# Designing a minibinder for a Pam3 gp18 domain-containing protein

The target is a cyanophage baseplate Pam3 plug gp18 domain-containing protein from Acetobacteraceae.

Target sequence: MSLYTIPLSATAPQTVTATLSGQSCTIDLDWRPQYGLFMSVTLNGNTLCSGRLCLNDTPIIRRVGTALPGDLYFHDTQGNADPELSGLGTRWELIFNTEIS

Starting binder: EVYLELVEYDGGDVEISDELLEQLERIVRKHSNDEKLNISGIAKSLYELEKLGKEFVIDPFPEGDEIFIELEKADGSSVKFRIVRDENQ

A model of the two together, with the target as the first chain:
Amino acid sequence: MSLYTIPLSATAPQTVTATLSGQSCTIDLDWRPQYGLFMSVTLNGNTLCSGRLCLNDTPIIRRVGTALPGDLYFHDTQGNADPELSGLGTRWELIFNTEIS
Amino acid sequence: EVYLELVEYDGGDVEISDELLEQLERIVRKHSNDEKLNISGIAKSLYELEKLGKEFVIDPFPEGDEIFIELEKADGSSVKFRIVRDENQ
Repeated sequence: MSLYTIPLSATAPQTVTATLSGQSCTIDLDWRPQYGLFMSVTLNGNTLCSGRLCLNDTPIIRRVGTALPGDLYFHDTQGNADPELSGLGTRWELIFNTEIS
Repeated sequence: EVYLELVEYDGGDVEISDELLEQLERIVRKHSNDEKLNISGIAKSLYELEKLGKEFVIDPFPEGDEIFIELEKADGSSVKFRIVRDENQ
């Protein structure tokens, strides 16, 4: 099992480019105050998911058969709450886990 | 009352069984009150349902003042339902 933490700023909209399992991923974060944090993920120019609501400890992409061997999720380091804008990159860590799909 | 209204298909035909539709409506009703829908609760319950079936990725998504549920198959085809909060039926 391999867990990687992706650094984030406490701001939205935010675009983060990361190399995950040797592949270029673009992660777009959008904060909608009424609903929460939403993520879109592109792998080498191909959309893996769009507008996915981010929940604590819950895989985000969840598509079968993608070229990305793993998935992303947020982890609340202080409790069991879903991500909030002001705590992105600190209280809530974005984790890439190569053992889940 | 709260129920689901079919809005569109994308990428081809997507069949939703009556049983699955009933399960989706039950989840939405569980997370609804007179004032609002709990989108996080809906999303968590949909994820648990998704894990059992393994056929669809199932997510709520807001658009404007409405919330929809989308079911997406591995081939990228999908079907979308509007969550209707009942003042009329």

All structures and binding effects here are computed predictions, not laboratory measurements.

## Pro62Met

Binder Pro62, in strand 2, rests against target Arg32, Tyr35 and Phe38, its backbone hydrogen-bonding to Arg32. Does Pro62Met weaken binding?

Prediction: Yes, binding is weaker, so proline stays. Methionine touches the same residues, but the hydrogen bond shifts to binder Gly64. Proline's rigid ring may help shape this contact.

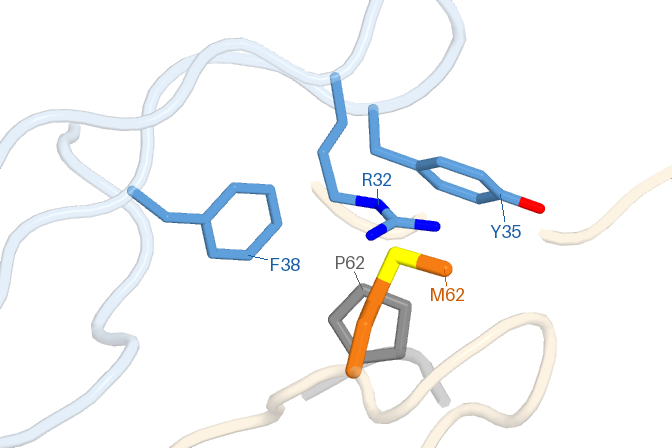
Pro62Met beside target Arg32, Tyr35 and Phe38, with the old side chain gray, the new orange and target residues blue. Only one of the repeated predictions is pictured each time, with dashes for its possible hydrogen bonds; the text goes by what most predictions agree on, which may be fewer bonds.

## Ile58Lys

Binder Ile58, in strand 2, grazes target Arg62. Is Ile58Lys stronger or weaker than the working design?

Prediction: Much weaker. Lysine finds no lasting partner. Binder Asp59 gains contact with target Leu53, but binder Ile39, Ala43 and Val57 lose packing. Isoleucine probably supports the fold that positions them.

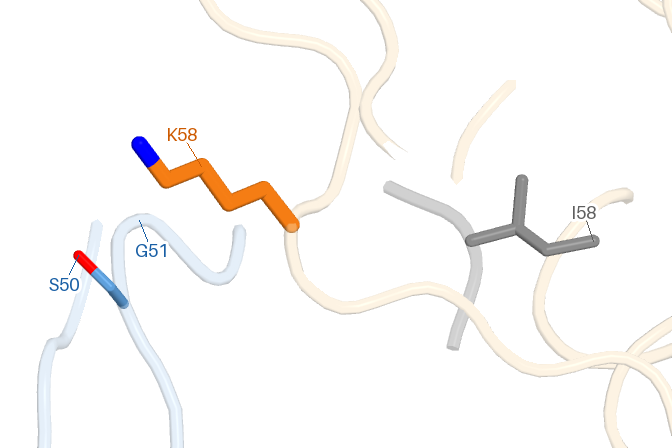
Ile58Lys near target Ser50 and Gly51, with the old binder laid onto the new pose.

## Gly64Ala

Binder Gly64, in a loop, brushes target Arg32 and Tyr35. How does Gly64Ala affect recognition?

Prediction: Recognition looks essentially the same, and glycine stays. Alanine makes no steady contact, so its methyl group seems tolerated but unhelpful.

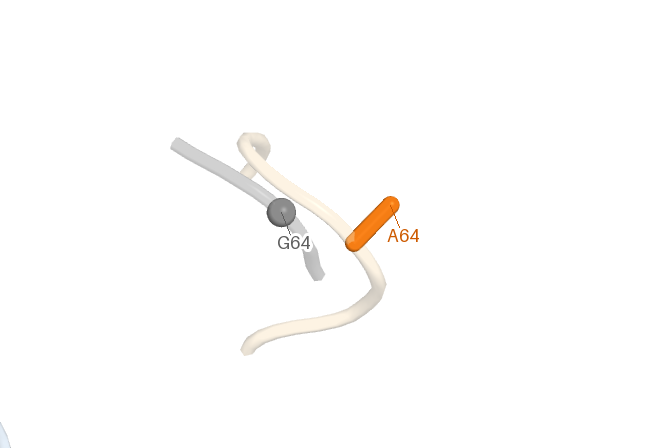
Gly64Ala, with no target residue close enough to draw.

## Gly64Asp/Asp65Thr/Gly76Ala

Binder Gly64's loop neighbor Asp65 has no regular target contact, while Gly76, in strand 4, skims target Arg63. Does Gly64Asp/Asp65Thr/Gly76Ala compromise binding?

Prediction: Yes, severely, and no binding pose can be modelled with confidence. Replacing glycines may strain the backbone, but no single mutation can be blamed.

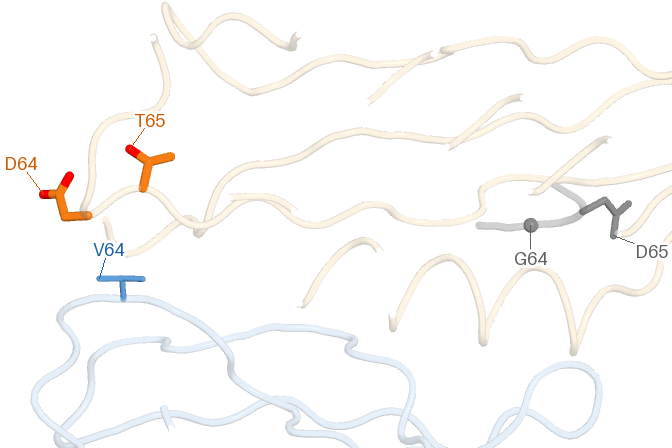
Gly64Asp/Asp65Thr near target Val64, with the variant laid onto the earlier design's pose.

## Pro62Glu

Binder Pro62 lies against target Arg32, Tyr35 and Phe38. Does Pro62Glu make a weaker binder?

Prediction: Yes, far weaker. Glutamate keeps those neighbors and forms a salt bridge with Arg32, but the backbone hydrogen bond disappears. Like methionine, it lacks proline's rigidity, and its charge probably suits the aromatic patch poorly.

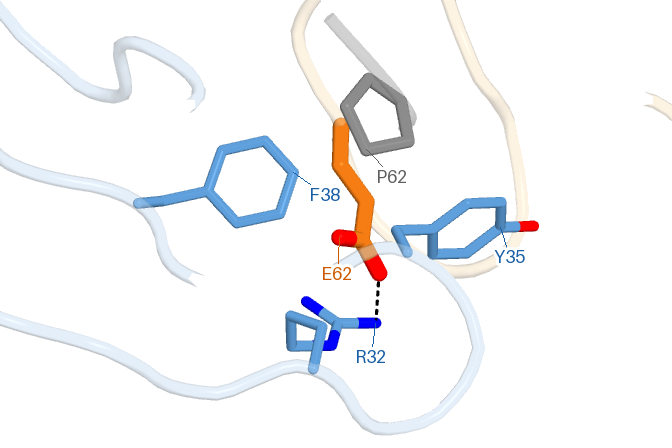
Pro62Glu beside target Arg32, Tyr35 and Phe38.

## Glu50Lys/Gly64Glu/Gly76Pro

Binder Glu50, in helix 2, packs and forms a salt bridge with target Arg62. Binder Gly64 and Gly76 touch the target only lightly. Is Glu50Lys/Gly64Glu/Gly76Pro stronger or weaker?

Prediction: Much weaker, with no reliable pose. Lysine could repel target Arg62, and either glycine replacement could distort the backbone, but these effects cannot be separated.

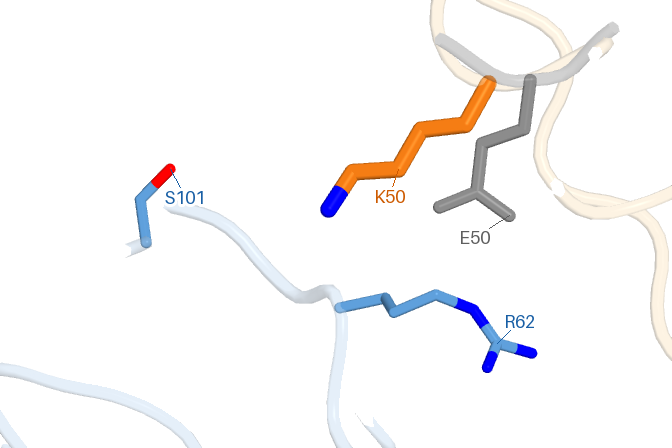
Glu50Lys with target Arg62 and Ser101.

## Ile67Thr

Binder Ile67, in strand 3, leans on target Tyr35. What does Ile67Thr do to recognition?

Prediction: Recognition suffers. Threonine loses that contact, and binder Ile39 loses target Leu53. The smaller, more polar side chain probably covers the tyrosine ring poorly.

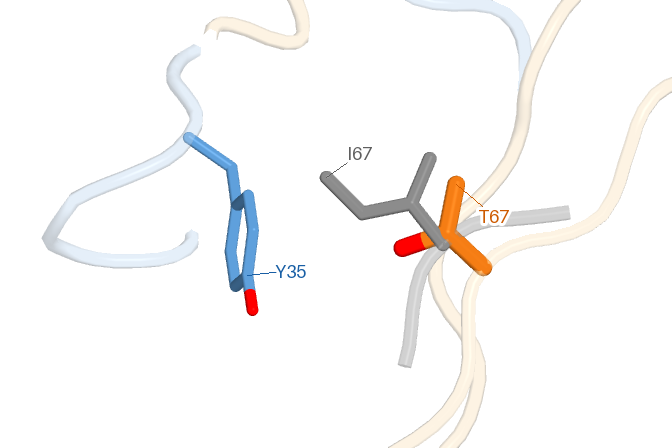
Ile67Thr beside target Tyr35.

## Phe61Tyr

Binder Phe61, in strand 2, just reaches target Gly51. Does Phe61Tyr compromise binding?

Prediction: No, it roughly matches the working design, which remains the starting sequence. The added hydroxyl finds no steady target partner.

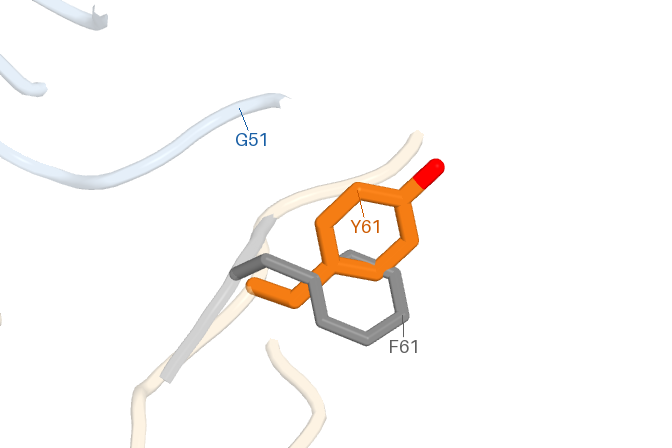
Phe61Tyr near target Gly51.

## Pro60Val

Binder Pro60, also in strand 2, has no sustained target contact. Does Pro60Val weaken binding?

Prediction: No, it strengthens binding and enters the working design. Valine only grazes target Leu53. Binder Ile58 gains a backbone hydrogen bond to target Arg62, while salt bridges from binder Asp59 to target Arg62 and binder Glu72 to target Arg52 lapse. Valine favors strands and restores the backbone NH that proline lacks, so the benefit may be structural.

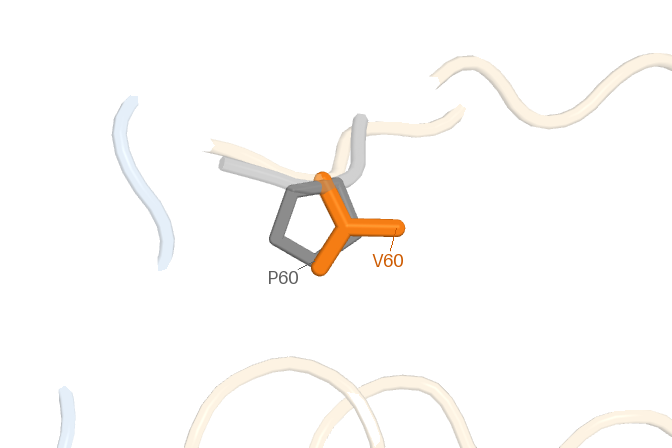
Pro60Val, with no target residue close enough to draw.

## Ser40Lys

Binder Ser40, in helix 2, lightly touches target Leu53, Leu55 and Asp82. Is Ser40Lys stronger or weaker?

Prediction: Stronger, and it is carried forward. Lysine packs against Leu55 and Asp82. Its length likely bridges a gap, bringing positive charge near the aspartate.

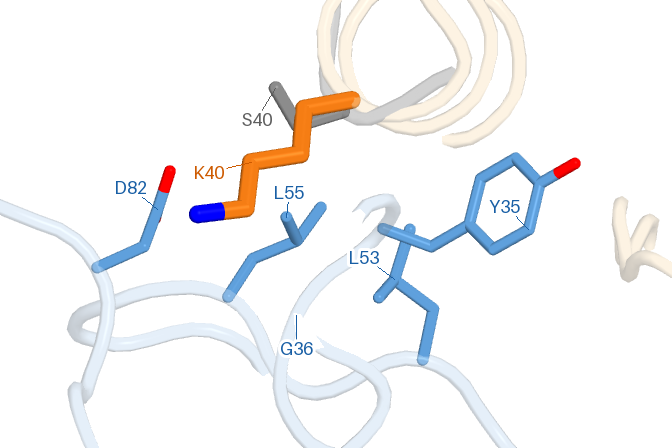
Ser40Lys among target Tyr35, Gly36, Leu53, Leu55 and Asp82.

## Lys44Arg

Binder Lys44, one helical turn along, lies against target Leu55 and forms a salt bridge with target Asp82. How does Lys44Arg affect recognition?

Prediction: It is essentially unchanged, and lysine stays. Arginine keeps the salt bridge without the leucine contact, suggesting either positive side chain serves.

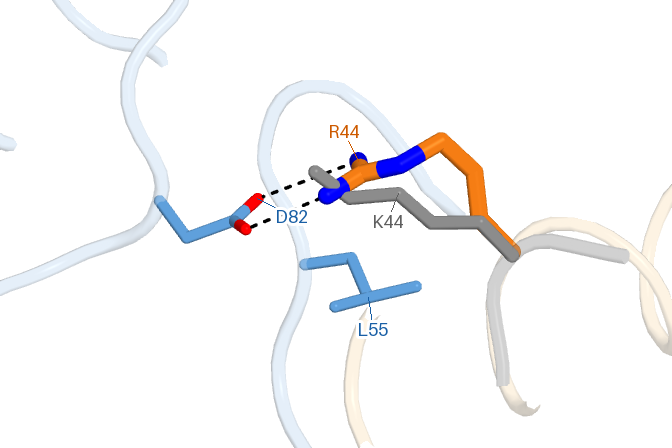
Lys44Arg beside target Leu55 and Asp82.

## Asp10Ser

Binder Asp10, in strand 1, makes no persistent target contact. Does Asp10Ser compromise binding?

Prediction: No, binding is about equal, and aspartate stays. Serine also has no target partner, so this position likely contributes little.

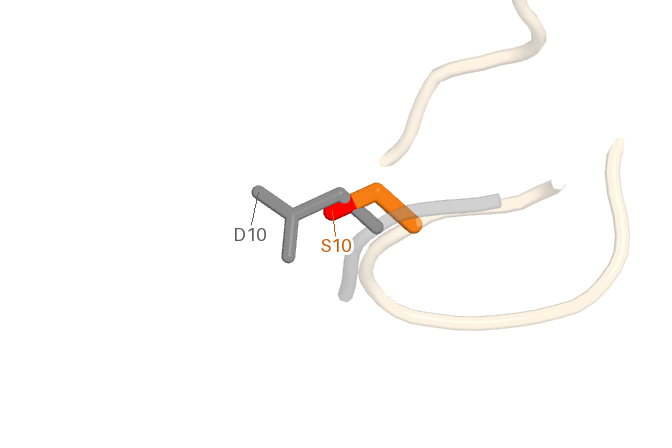
Asp10Ser, with no target residue close enough to draw.

## Leu24Ile/Ile67Phe/Glu70Arg

Binder Leu24, in helix 1, and Glu70, in strand 3, have no steady target contacts, and Ile67 now only brushes target Tyr35. Does Leu24Ile/Ile67Phe/Glu70Arg weaken binding?

Prediction: No, binding is stronger, and all three join the working design. Binder Phe67 packs against target Tyr35 and Phe38. Binder Arg70 hydrogen-bonds to target Ser50, including its backbone, despite the like charge of target Arg52 nearby. Binder Ile24 makes no contact.

Elsewhere, binder Lys40 trades target Leu55 for a salt bridge with target Asp82. Binder Pro62 reaches target Gly51, Gly64 takes over the hydrogen bond to target Arg32, and Ile58 loses its own to target Arg62. Aromatic packing and the serine bonds plausibly help, but no mutation can be credited alone.

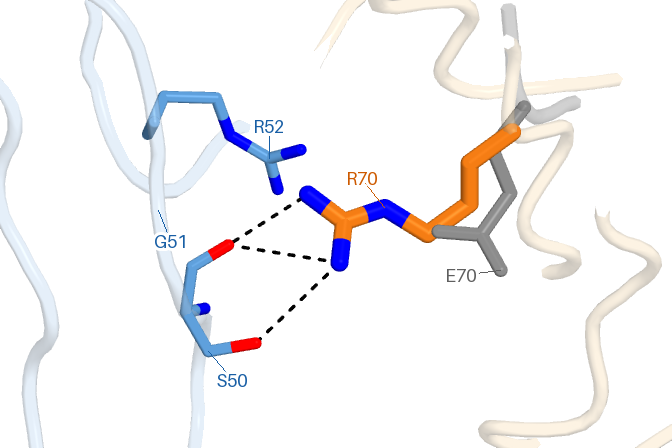
Glu70Arg beside target Ser50, Gly51 and Arg52.

## Val57Phe

Binder Val57, in strand 2, sits against target Arg62. Is Val57Phe stronger or weaker?

Prediction: Far weaker. Phenylalanine touches both target Arg62 and Arg63, so the contacts do not explain the drop. The ring may be too bulky here.

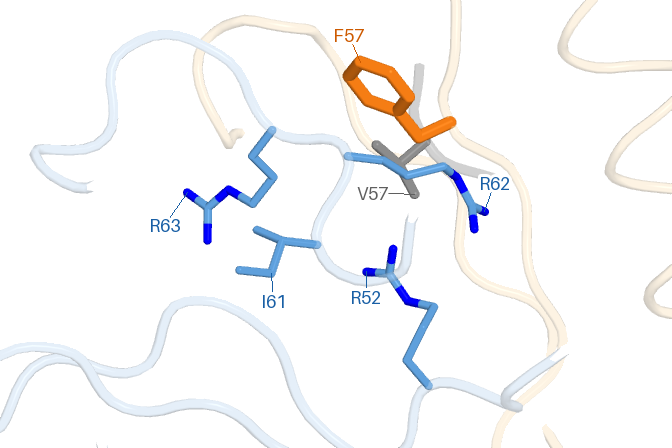
Val57Phe near target Arg52, Ile61, Arg62 and Arg63.

## Val60Ser

Binder Val60, in strand 2, now skims target Gly51. What does Val60Ser do to recognition?

Prediction: Recognition suffers, so valine stays. Serine grazes target Phe38, which binder Phe67 loses. Binder Pro62 swaps target Gly51 for Tyr35 and reclaims the Arg32 hydrogen bond from binder Gly64. Serine also has a backbone NH, so valine's branched, nonpolar side chain probably matters.

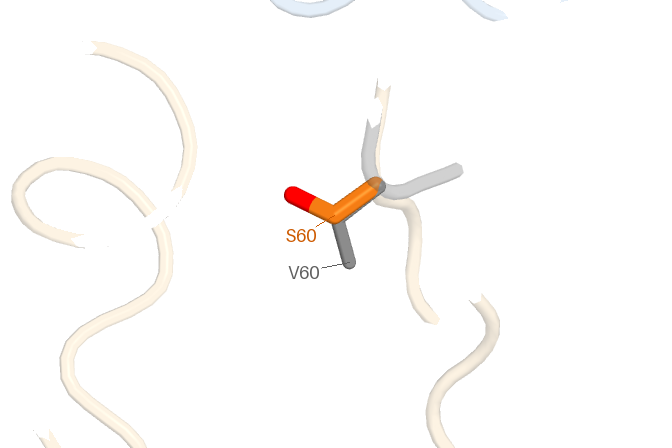
Val60Ser, with no target residue close enough to draw.

## Lys44Arg/Asp59Asn/Glu72Lys

Binder Lys44 contacts target Leu55 and Asp82. Binder Asp59, in strand 2, and Glu72, in strand 3, form salt bridges with target Arg52, Glu72's having returned. Does Lys44Arg/Asp59Asn/Glu72Lys compromise binding?

Prediction: Yes, and the mutations are dropped. Binder Arg44 keeps both contacts, but Asn59 hydrogen-bonds to target Arg52 in place of a salt bridge, and Lys72 has no partner. Among other shifts, binder Phe67 loses target Phe38. Since Lys44Arg alone was neutral earlier, removing both acids is the likelier cause.

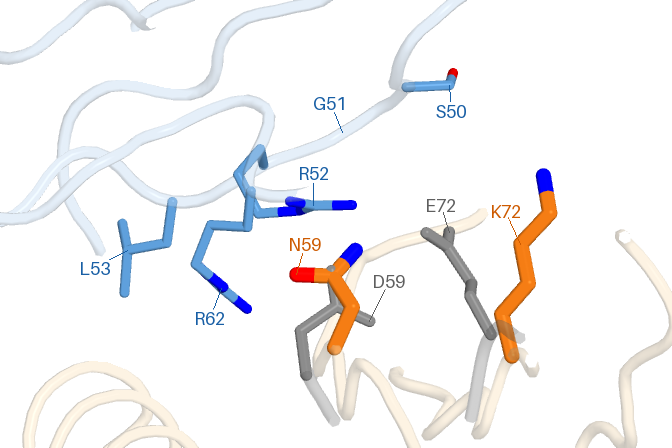
Asp59Asn/Glu72Lys near target Ser50, Gly51, Arg52, Leu53 and Arg62.

## What this target wants

The best design carries Leu24Ile/Ser40Lys/Pro60Val/Ile67Phe/Glu70Arg. It is predicted to bind far better than the starting design, with a confidently modelled interface.

Final binder: EVYLELVEYDGGDVEISDELLEQIERIVRKHSNDEKLNIKGIAKSLYELEKLGKEFVIDVFPEGDEFFIRLEKADGSSVKFRIVRDENQ

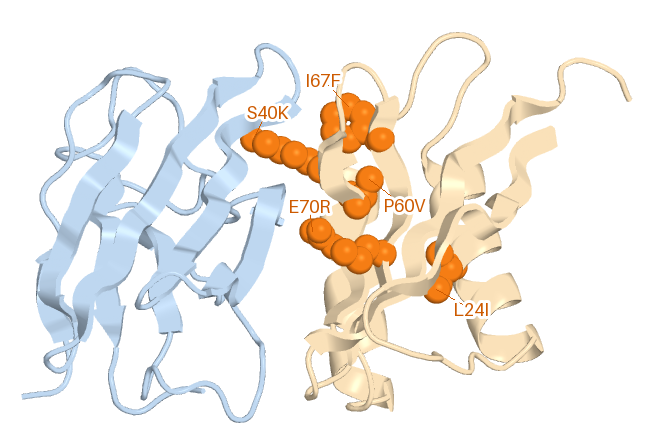
The final complex, with the target pale blue, the binder pale orange and side chains that differ from the start as orange spheres.

The predictions favor nonpolar side chains around target Tyr35 and Phe38, supplied by binder Ile39, Pro62 and Phe67. They also favor matched charges: positive residues at binder positions 40 and 44 for target Asp82, binder Glu50 for target Arg62, and binder Asp59 and Glu72 for target Arg52. Binder Tyr47 covers target Thr58 and Arg62, and binder Arg70 bonds to target Ser50, though neither was tested alone.

In binder strand 2, the predictions favor branched, nonpolar Val57, Ile58 and Val60, even where they scarcely touch the target. They argue against a bulky ring at binder position 57, lysine at 58, proline or serine at 60, flexible replacements for Pro62 and threonine at 67. Removing the acids facing the target's arginines, or replacing binder Gly64 and Gly76 together, also looks risky, though that evidence comes only from combined mutations.